Designing a nanobody against a DUF4258 domain-containing protein

The target is a DUF4258 domain-containing protein from Caldilineaceae, possibly a single domain of it: MTVKFTLHASRRMVQRRVSEQVVLDTIDSPDDIVIGEMGESIAIRRHLRDEIRVVYEENPDGVYVVFTVIRTRISEQGDD

The starting nanobody, numbered sequentially along the chain: QVQLVESGGGLVRTGGSLRLSCAASGSIASIGKVKWYRQAPGLQREWIATIRYTGSTSYASSVEGRFTGSRENEETVYLYLNNLEPEDTAVYYCEVLDFGTAQRYWGQGTQVTVSS

Predicted structure:
């Protein structure tokens, strides 16, 4: 799997303390995948007490491009 | 604030060529796709090309083989128009899809006029 990171994605990974390995694990073994309104893919996976969202696109040549990452704390009472 | 500017339009004879550009006047976080459209007088806006972050492209059948899109850098995309015909006369627009912020942007258009 070839993965490229935009400059923005790299900055967000530093800001939100999301390692490259966490991003790769999220794309490779997500808990869920949703498609955004613009056709972008969003892989979703729990990591520790947080939800990790990776916004990416799989291109026809098998290259994955990561556009941003989002990290949010999971609610103790939320199970959705 | 991001603004898109299309440029490169003009008057050209049948068989001629033009290079259109779509440039952002601000920071766009992560361009996922750039799409080109055109609108001739009295007609609906027509999709003609998509350029992905990787530079891969897709075209409408009406322009495939004659138009070529390319990505110069994170902020600038070109559309090369070759073998132009009078029916290619239209205002050409670019749309930028920023997957980093989930925002889309439009330019105001550039006029292309192809004479016989």
């Amino acid at each position: 799997m070839t993965v490229k990171f935009t400059l923005h994605a790299s900055r967000r990974m530093v800001q939100r303390r999301v390692s490259e390995q966490v991003v790769l694990d999220t794309i490779d073994s997500p808990d869920d995948i949703v498609i955004g309104e613009m056709g972008e893919s969003i892989a979703i996976r729990r990591h520790l007490r947080d939800e990790i969202r990776v916004v990416y696109e799989e291109n026809p040549d098998g290259v994955y491009v990561v556009f941003t990452v989002i990290r949010t704390r999971i609610s103790e009472q939320g199970d959705d | 604030q991001v603004q898109l500017v299309e440029s490169g339009g003009g008057l050209v004879r049948t068989g001629g060529s033009l290079r259109l550009s779509c440039a952002a006047s601000g920071s766009i976080a992560s361009i996922g796709k750039v799409k080109w459209y055109r609108q001739a007088p009295g007609l609906q806006r027509e999709w003609i090309a998509t350029i992905r972050y990787t530079g891969s492209t897709s075209y409408a059948s009406s322009v495939e083989g004659r138009f070529t899109g390319s990505r110069e850098n994170e902020e600038t995309v070109y559309l090369y128009l070759n073998n132009l015909e009078p029916e290619d006369t239209a205002v050409y627009y670019c749309e930028v899809l920023d997957f980093g912020t989930a925002q889309r942007y439009w330019g105001q258009g550039t006029q292309v006029t192809v004479s016989s």

None of these binders has been made or tested, so every structure and every effect on binding is a prediction.

Problem. The template, meaning the best design so far, is at first the starting nanobody. What does the edit Y53F, in its CDR2, do to binding?

Solution. It is predicted to impair binding severely. The binder's Y53 rests against T6, V65 and F67 of the target, whereas the mutant cannot be placed on the target reliably. Phenylalanine keeps the ring and lacks only the hydroxyl, but no hydrogen bond from that hydroxyl is seen, so the contacts do not explain so large a loss. Y53 stays.

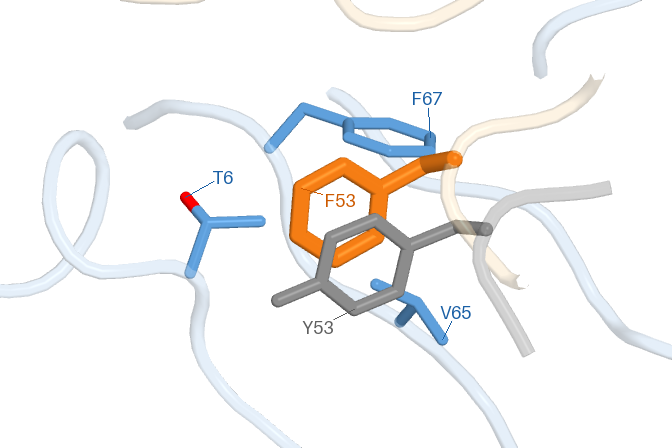
Y53F beside target T6, V65 and F67, with the old side chain gray, the new one orange and the target's residues blue. The close-ups each come from a single predicted structure, whose polar contacts are dashed; only those that persist from model to model count as bonds in the text.

Problem. How does a mutant with G100N in CDR3 compare with the template?

Solution. Computed binding goes down sharply. The binder's G100 only grazes target H8, F67 and T68, and with asparagine there the complex has no trustworthy pose. A plausible inference is that this spot has little room for a larger, polar side chain. The edit is dropped.

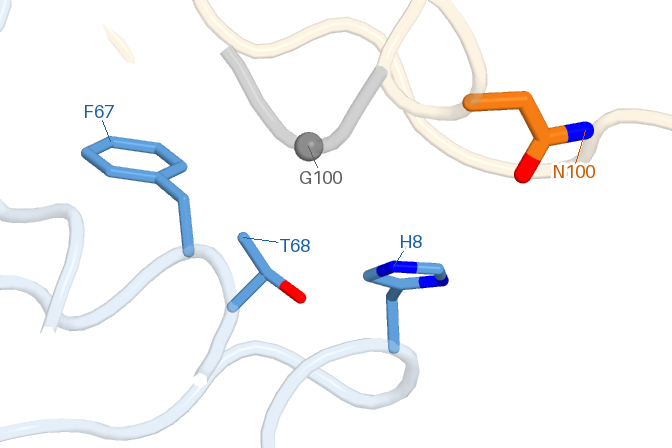
G100N, laid onto the earlier design's pose, with target H8, F67 and T68.

Problem. The next mutant carries T101Y, one position further along CDR3. What is the effect?

Solution. This edit is expected to help. The binder's T101 has no lasting contact with the target, while Y101 reaches H8 on a target helix. A tyrosine ring offers a broad face to a histidine, and the added contact probably accounts for the gain. This mutant becomes the template.

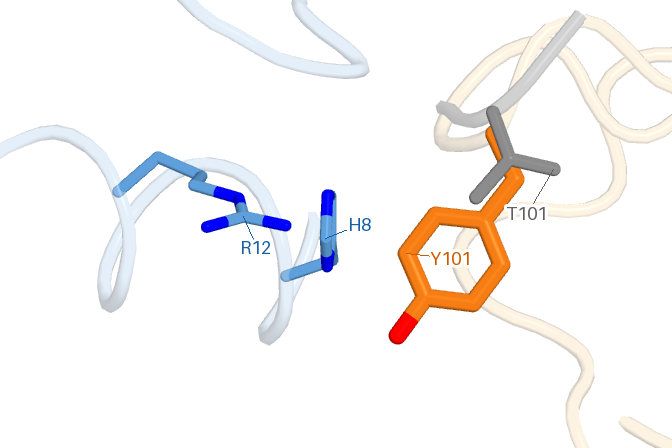
T101Y with target H8 and R12.

Problem. What happens when the CDR3 of the new template receives F99L?

Solution. Computed binding goes down. The binder's F99 lies across target M38, E40, E57 and F67, bridging a loop and neighboring strands. L99 retains M38, E40 and F67 but no longer reaches E57. Leucine is also hydrophobic, so the shortfall seems to be one of shape, with a smaller, branched side chain covering less than the flat ring. F99 is retained.

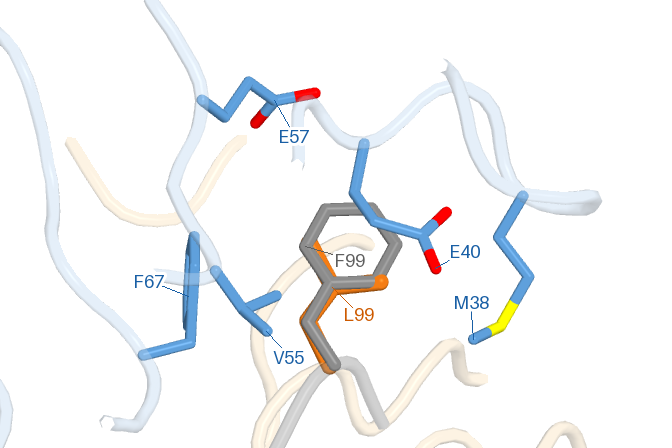
F99L among target M38, E40, V55, E57 and F67.

Problem. G32A adds a methyl group to CDR1. How does the mutant fare?

Solution. It is predicted to improve binding. The binder's G32 merely brushes target E57 and F67, whereas A32 sits firmly against F67. The methyl group likely fills a small gap beside the aromatic ring, and alanine may also make the loop less flexible. The template now carries G32A and T101Y.

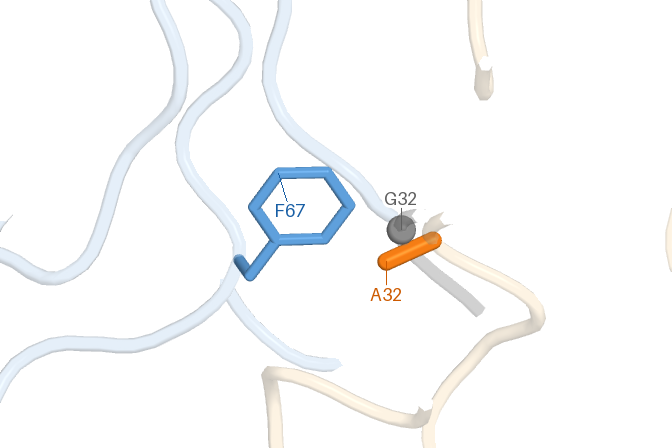
G32A next to target F67.

Problem. What does Y53R do to this template?

Solution. The edit is expected to hurt a great deal. The binder's R53 still meets target T6 and F67, but loses the contact that Y53 has with V65. A flexible, charged side chain is probably a poor match for this largely nonpolar patch. Since phenylalanine also does badly here, the preference appears to be for tyrosine in particular, and the template keeps it.

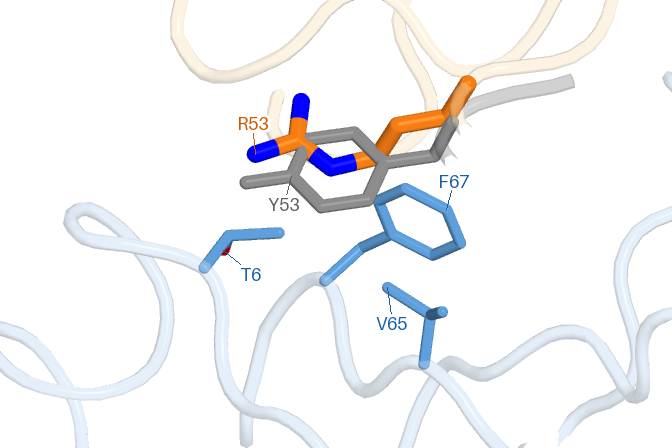
Y53R with target T6, V65 and F67.

Problem. F99L is now made in the template that contains A32. What is the result in this setting?

Solution. Once again it is predicted to impair binding. As before, the binder's L99 touches target M38, E40 and F67 and gives up E57. This time the binder's K33 gains a close contact with E57, but that evidently does not make up for the missing ring. The template is unchanged.

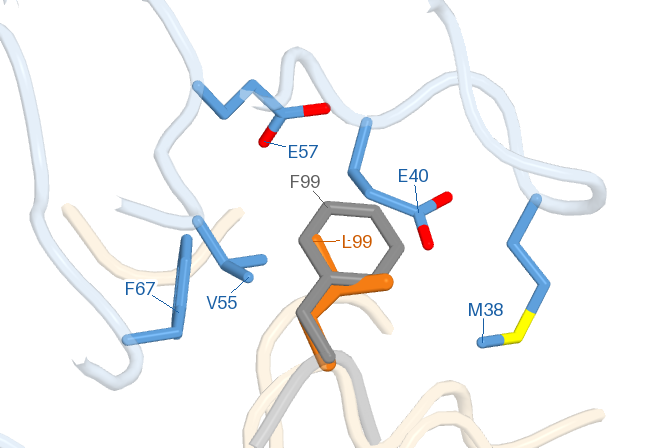
F99L in the A32 template, with target M38, E40, V55, E57 and F67.

Problem. A102W puts a large aromatic side chain into CDR3. Which way does computed binding move?

Solution. It goes down. The binder's A102 hardly reaches target M38, while W102 spreads over M38, V55, T68 and I70 and forms a hydrogen bond to E40. These contacts look favorable and do not explain the loss, though fitting so much bulk may strain the loop. A longer list of contacts need not mean a better design, and A102 stays.

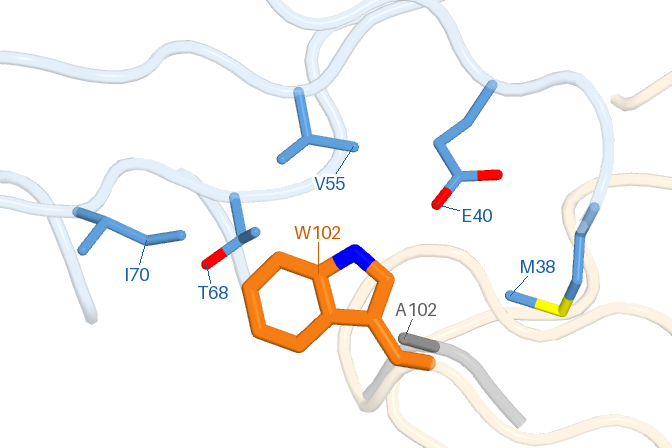
A102W with target M38, E40, V55, T68 and I70.

Problem. One mutant combines R52Y in CDR2 with G100A in CDR3. How does the pair perform?

Solution. Together the edits are predicted to improve binding. The binder's R52 contacts only target P60, while Y52 lies along E57, N59 and P60. Next door, the binder's Y53 and T54 gain backbone hydrogen bonds to target N59, and the T54 side chain bonds to it too, suggesting a better seated CDR2.

In CDR3, A100 turns the glancing approach of glycine into real contact with target H8, F67 and T68. A methyl group seems to fit where asparagine does not. Neither edit is tested alone, so the credit cannot be divided, and both enter the template.

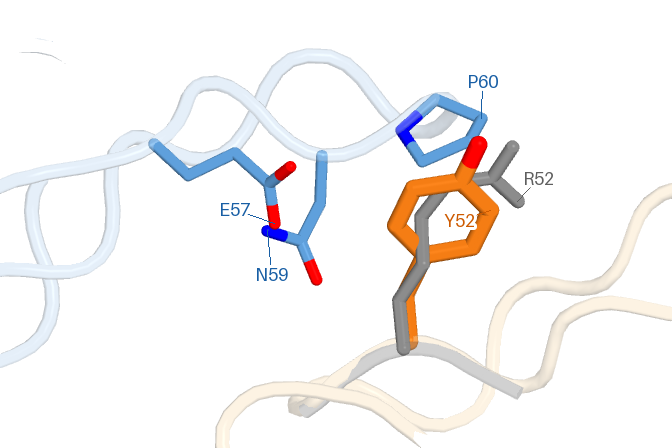
R52Y alongside target E57, N59 and P60.

Problem. What follows from A102M in the updated template?

Solution. This edit is expected to hurt. The binder's M102 reaches target M38, E40 and V55, where alanine makes almost no contact, and its K33 closes in on target E57. However, the binder's A29 loses target H8, and A100 loses F67 and T68. As with tryptophan, extra bulk at 102 brings no benefit, and here it seems to pull other residues out of place. The edit is discarded.

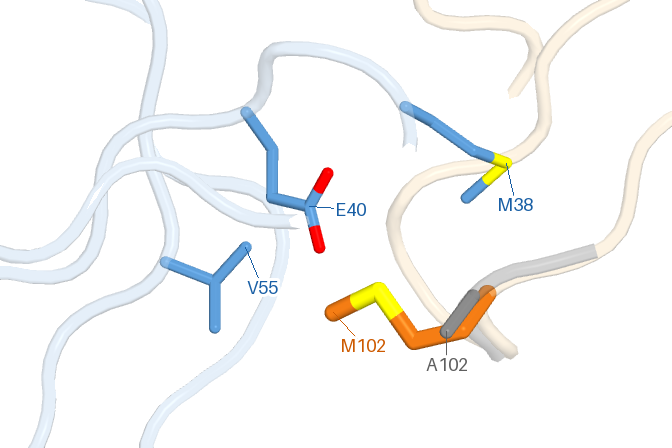
A102M with target M38, E40 and V55.

Problem. F99D and A102V are made together in CDR3. How does this mutant compare?

Solution. Computed binding falls steeply, and the nanobody shifts on the target. The binder's D99 leaves the site of F99 and only skims target T6, H8 and F67, while V102 makes no consistent contact. The binder's K33 picks up contacts with target M38 and E57, including a hydrogen bond to the M38 backbone, but A29 loses H8 and A100 loses F67 and T68.

Replacing a ring with a short acid near target E40 and E57 is a likely cause, although the valine may contribute. Neither edit is kept.

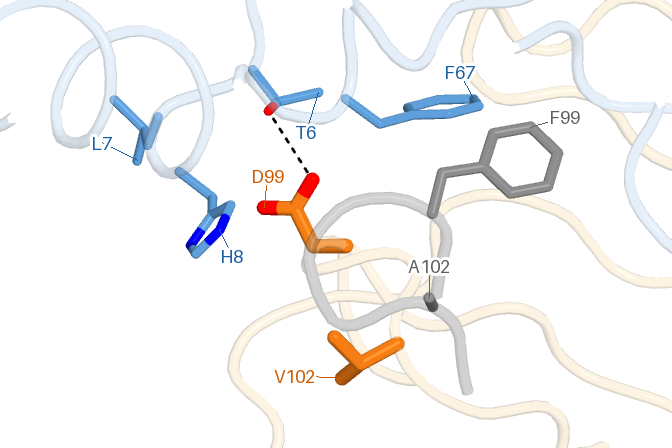
F99D and A102V, with the old binder laid onto the new pose, near target T6, L7, H8 and F67.

Problem. S56A removes a hydroxyl group from CDR2. What does that do?

Solution. Computed binding stays about the same. The binder's S56 touches target P60 and forms a hydrogen bond to D61. A56 cannot make that bond but rests against both residues, and the binder's T54 also comes into contact with D61. Either the bond is worth little or the new contacts offset it. With nothing gained, the template keeps S56.

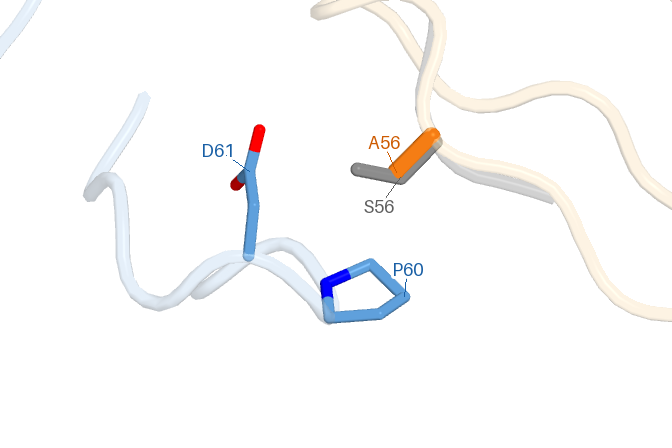
S56A beside target P60 and D61.

Problem. What is the effect of S56N in CDR2 combined with F99V in CDR3?

Solution. The pair is predicted to impair binding greatly. The binder's N56 contacts target P60 and D61 without the hydrogen bond of serine. V99 touches target M38, E40, V55 and F67 but misses E57, and the binder's A100 loses H8. New contacts from the binder's K33 to target E57 and the M38 backbone do not compensate.

Given the results with leucine at 99 and alanine at 56, the lost ring is the likelier cause, but this mutant cannot separate the edits. Both are set aside.

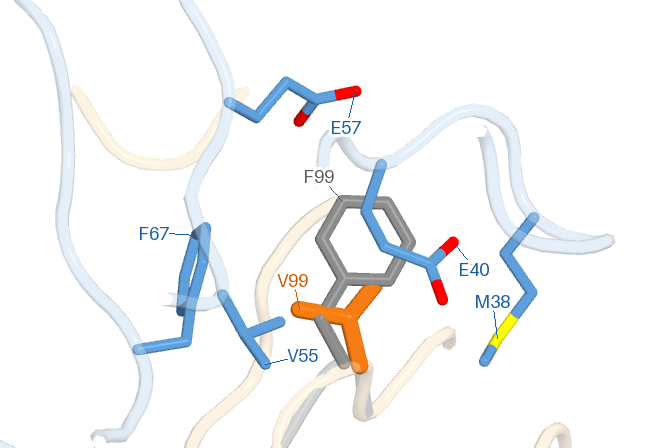
F99V among target M38, E40, V55, E57 and F67.

Problem. D98L exchanges an acidic CDR3 residue for a hydrophobic one. How does binding respond?

Solution. The edit is expected to hurt badly. The binder's D98 has only a faint contact with target M38 and L98 has no stable contact, yet the whole pose moves. The binder's A29 loses target H8, and Y53 and T54 lose their backbone hydrogen bonds to N59. In exchange, its K33 bonds to the target's M38 backbone and presses on E57, and its K35 meets M38.

The contacts at 98 itself cannot account for this. The aspartate may help hold CDR3 in shape, and it remains in the template.

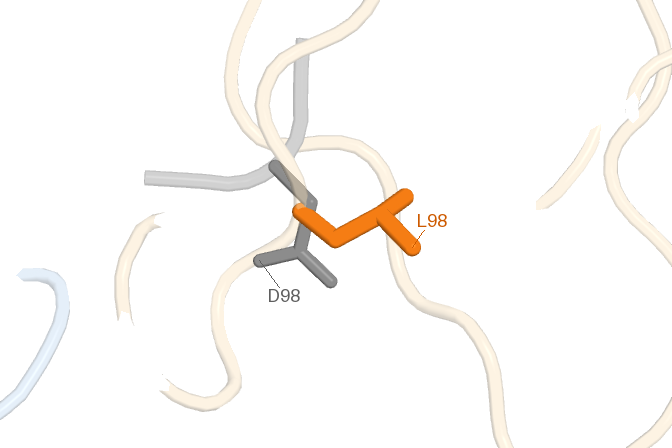
D98L, with no target residue close enough to be drawn.

Problem. How does the template respond to A100D in CDR3?

Solution. Computed binding drops a long way. The binder's D100 still touches target H8 and T68 and forms hydrogen bonds to both, but it loses the contact of alanine with F67, and the binder's Y101 loses H8. Together with G100N, this suggests a snug site where new hydrogen bonds cannot repay the cost of housing a larger, polar group. A100 stays.

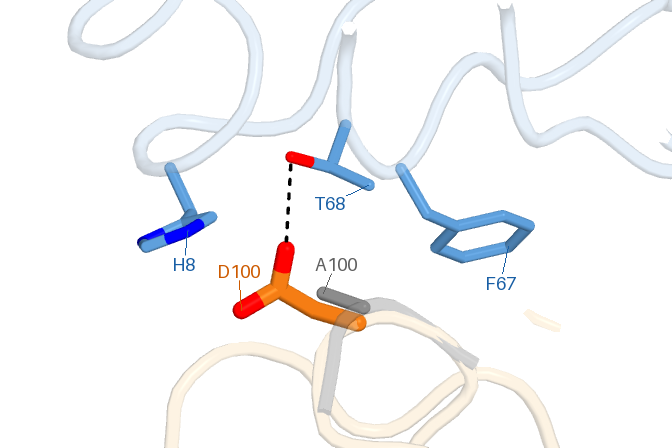
A100D with target H8, F67 and T68.

Problem. A mutant pairs Y52Q in CDR2 with F99Y in CDR3. What is the outcome?

Solution. The combination is predicted to impair binding. The binder's Q52 keeps only target P60, letting go of E57 and N59. The backbone hydrogen bonds from the binder's Y53 and T54 to target N59 disappear, as does the contact between binder S56 and target P60. Meanwhile Y99 keeps all the partners of F99 and adds a hydrogen bond to target E57.

The lost contacts point to Y52Q, but without single mutants the effect of F99Y remains open. Neither edit is adopted.

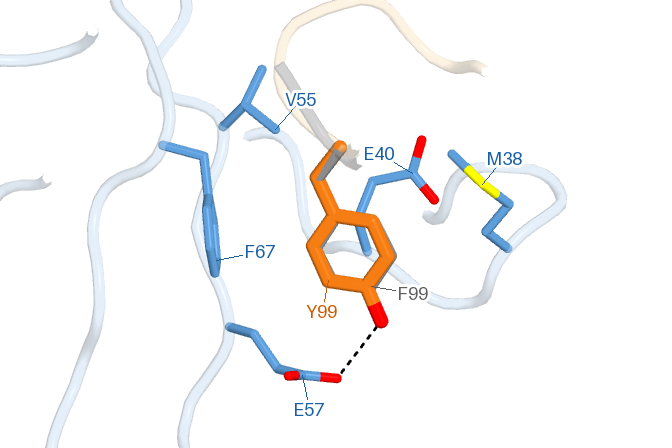
F99Y among target M38, E40, V55, E57 and F67.

The best design overall is the template carrying G32A, R52Y, G100A and T101Y. Its interface is modelled with confidence, and it is predicted to bind far better than the starting nanobody.

Its sequence is: QVQLVESGGGLVRTGGSLRLSCAASGSIASIAKVKWYRQAPGLQREWIATIYYTGSTSYASSVEGRFTGSRENEETVYLYLNNLEPEDTAVYYCEVLDFAYAQRYWGQGTQVTVSS

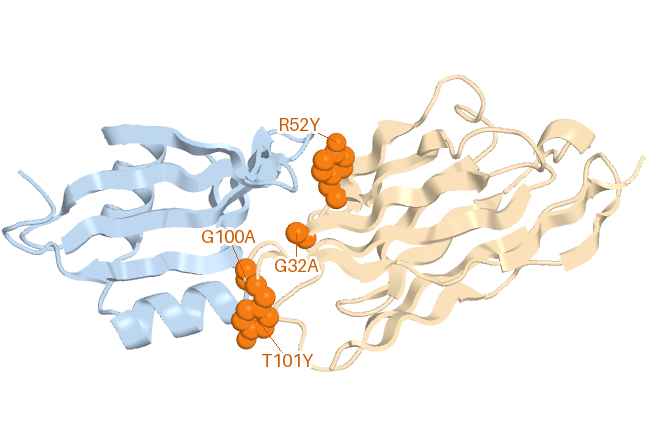
The final complex, with the target pale blue, the binder pale orange and the side chains that differ from the start as orange spheres.

The predictions favor a binder that surrounds the target's F67 with aromatic rings and small methyl groups. In the binder, that means tyrosine at 53, lying over target K4, T6, V65 and F67, phenylalanine at 99, spanning M38, E40, E57 and F67, and alanine at 32 and 100. Binder Y101 joins A29 and A100 against target H8, while L97 and R104 rest on M38.

Along the target's stretch from E57 to D61, the favored design has a salt bridge from binder K33 to E57, a tyrosine at 52, and hydrogen bonds from Y53 and T54 to N59. Binder position 56 accepts serine or alanine. The predictions argue against smaller, nonaromatic residues at 99, asparagine or aspartate at 100, bulk at 102, and replacing Y53 or D98. They favor added contacts that leave the existing ones in place.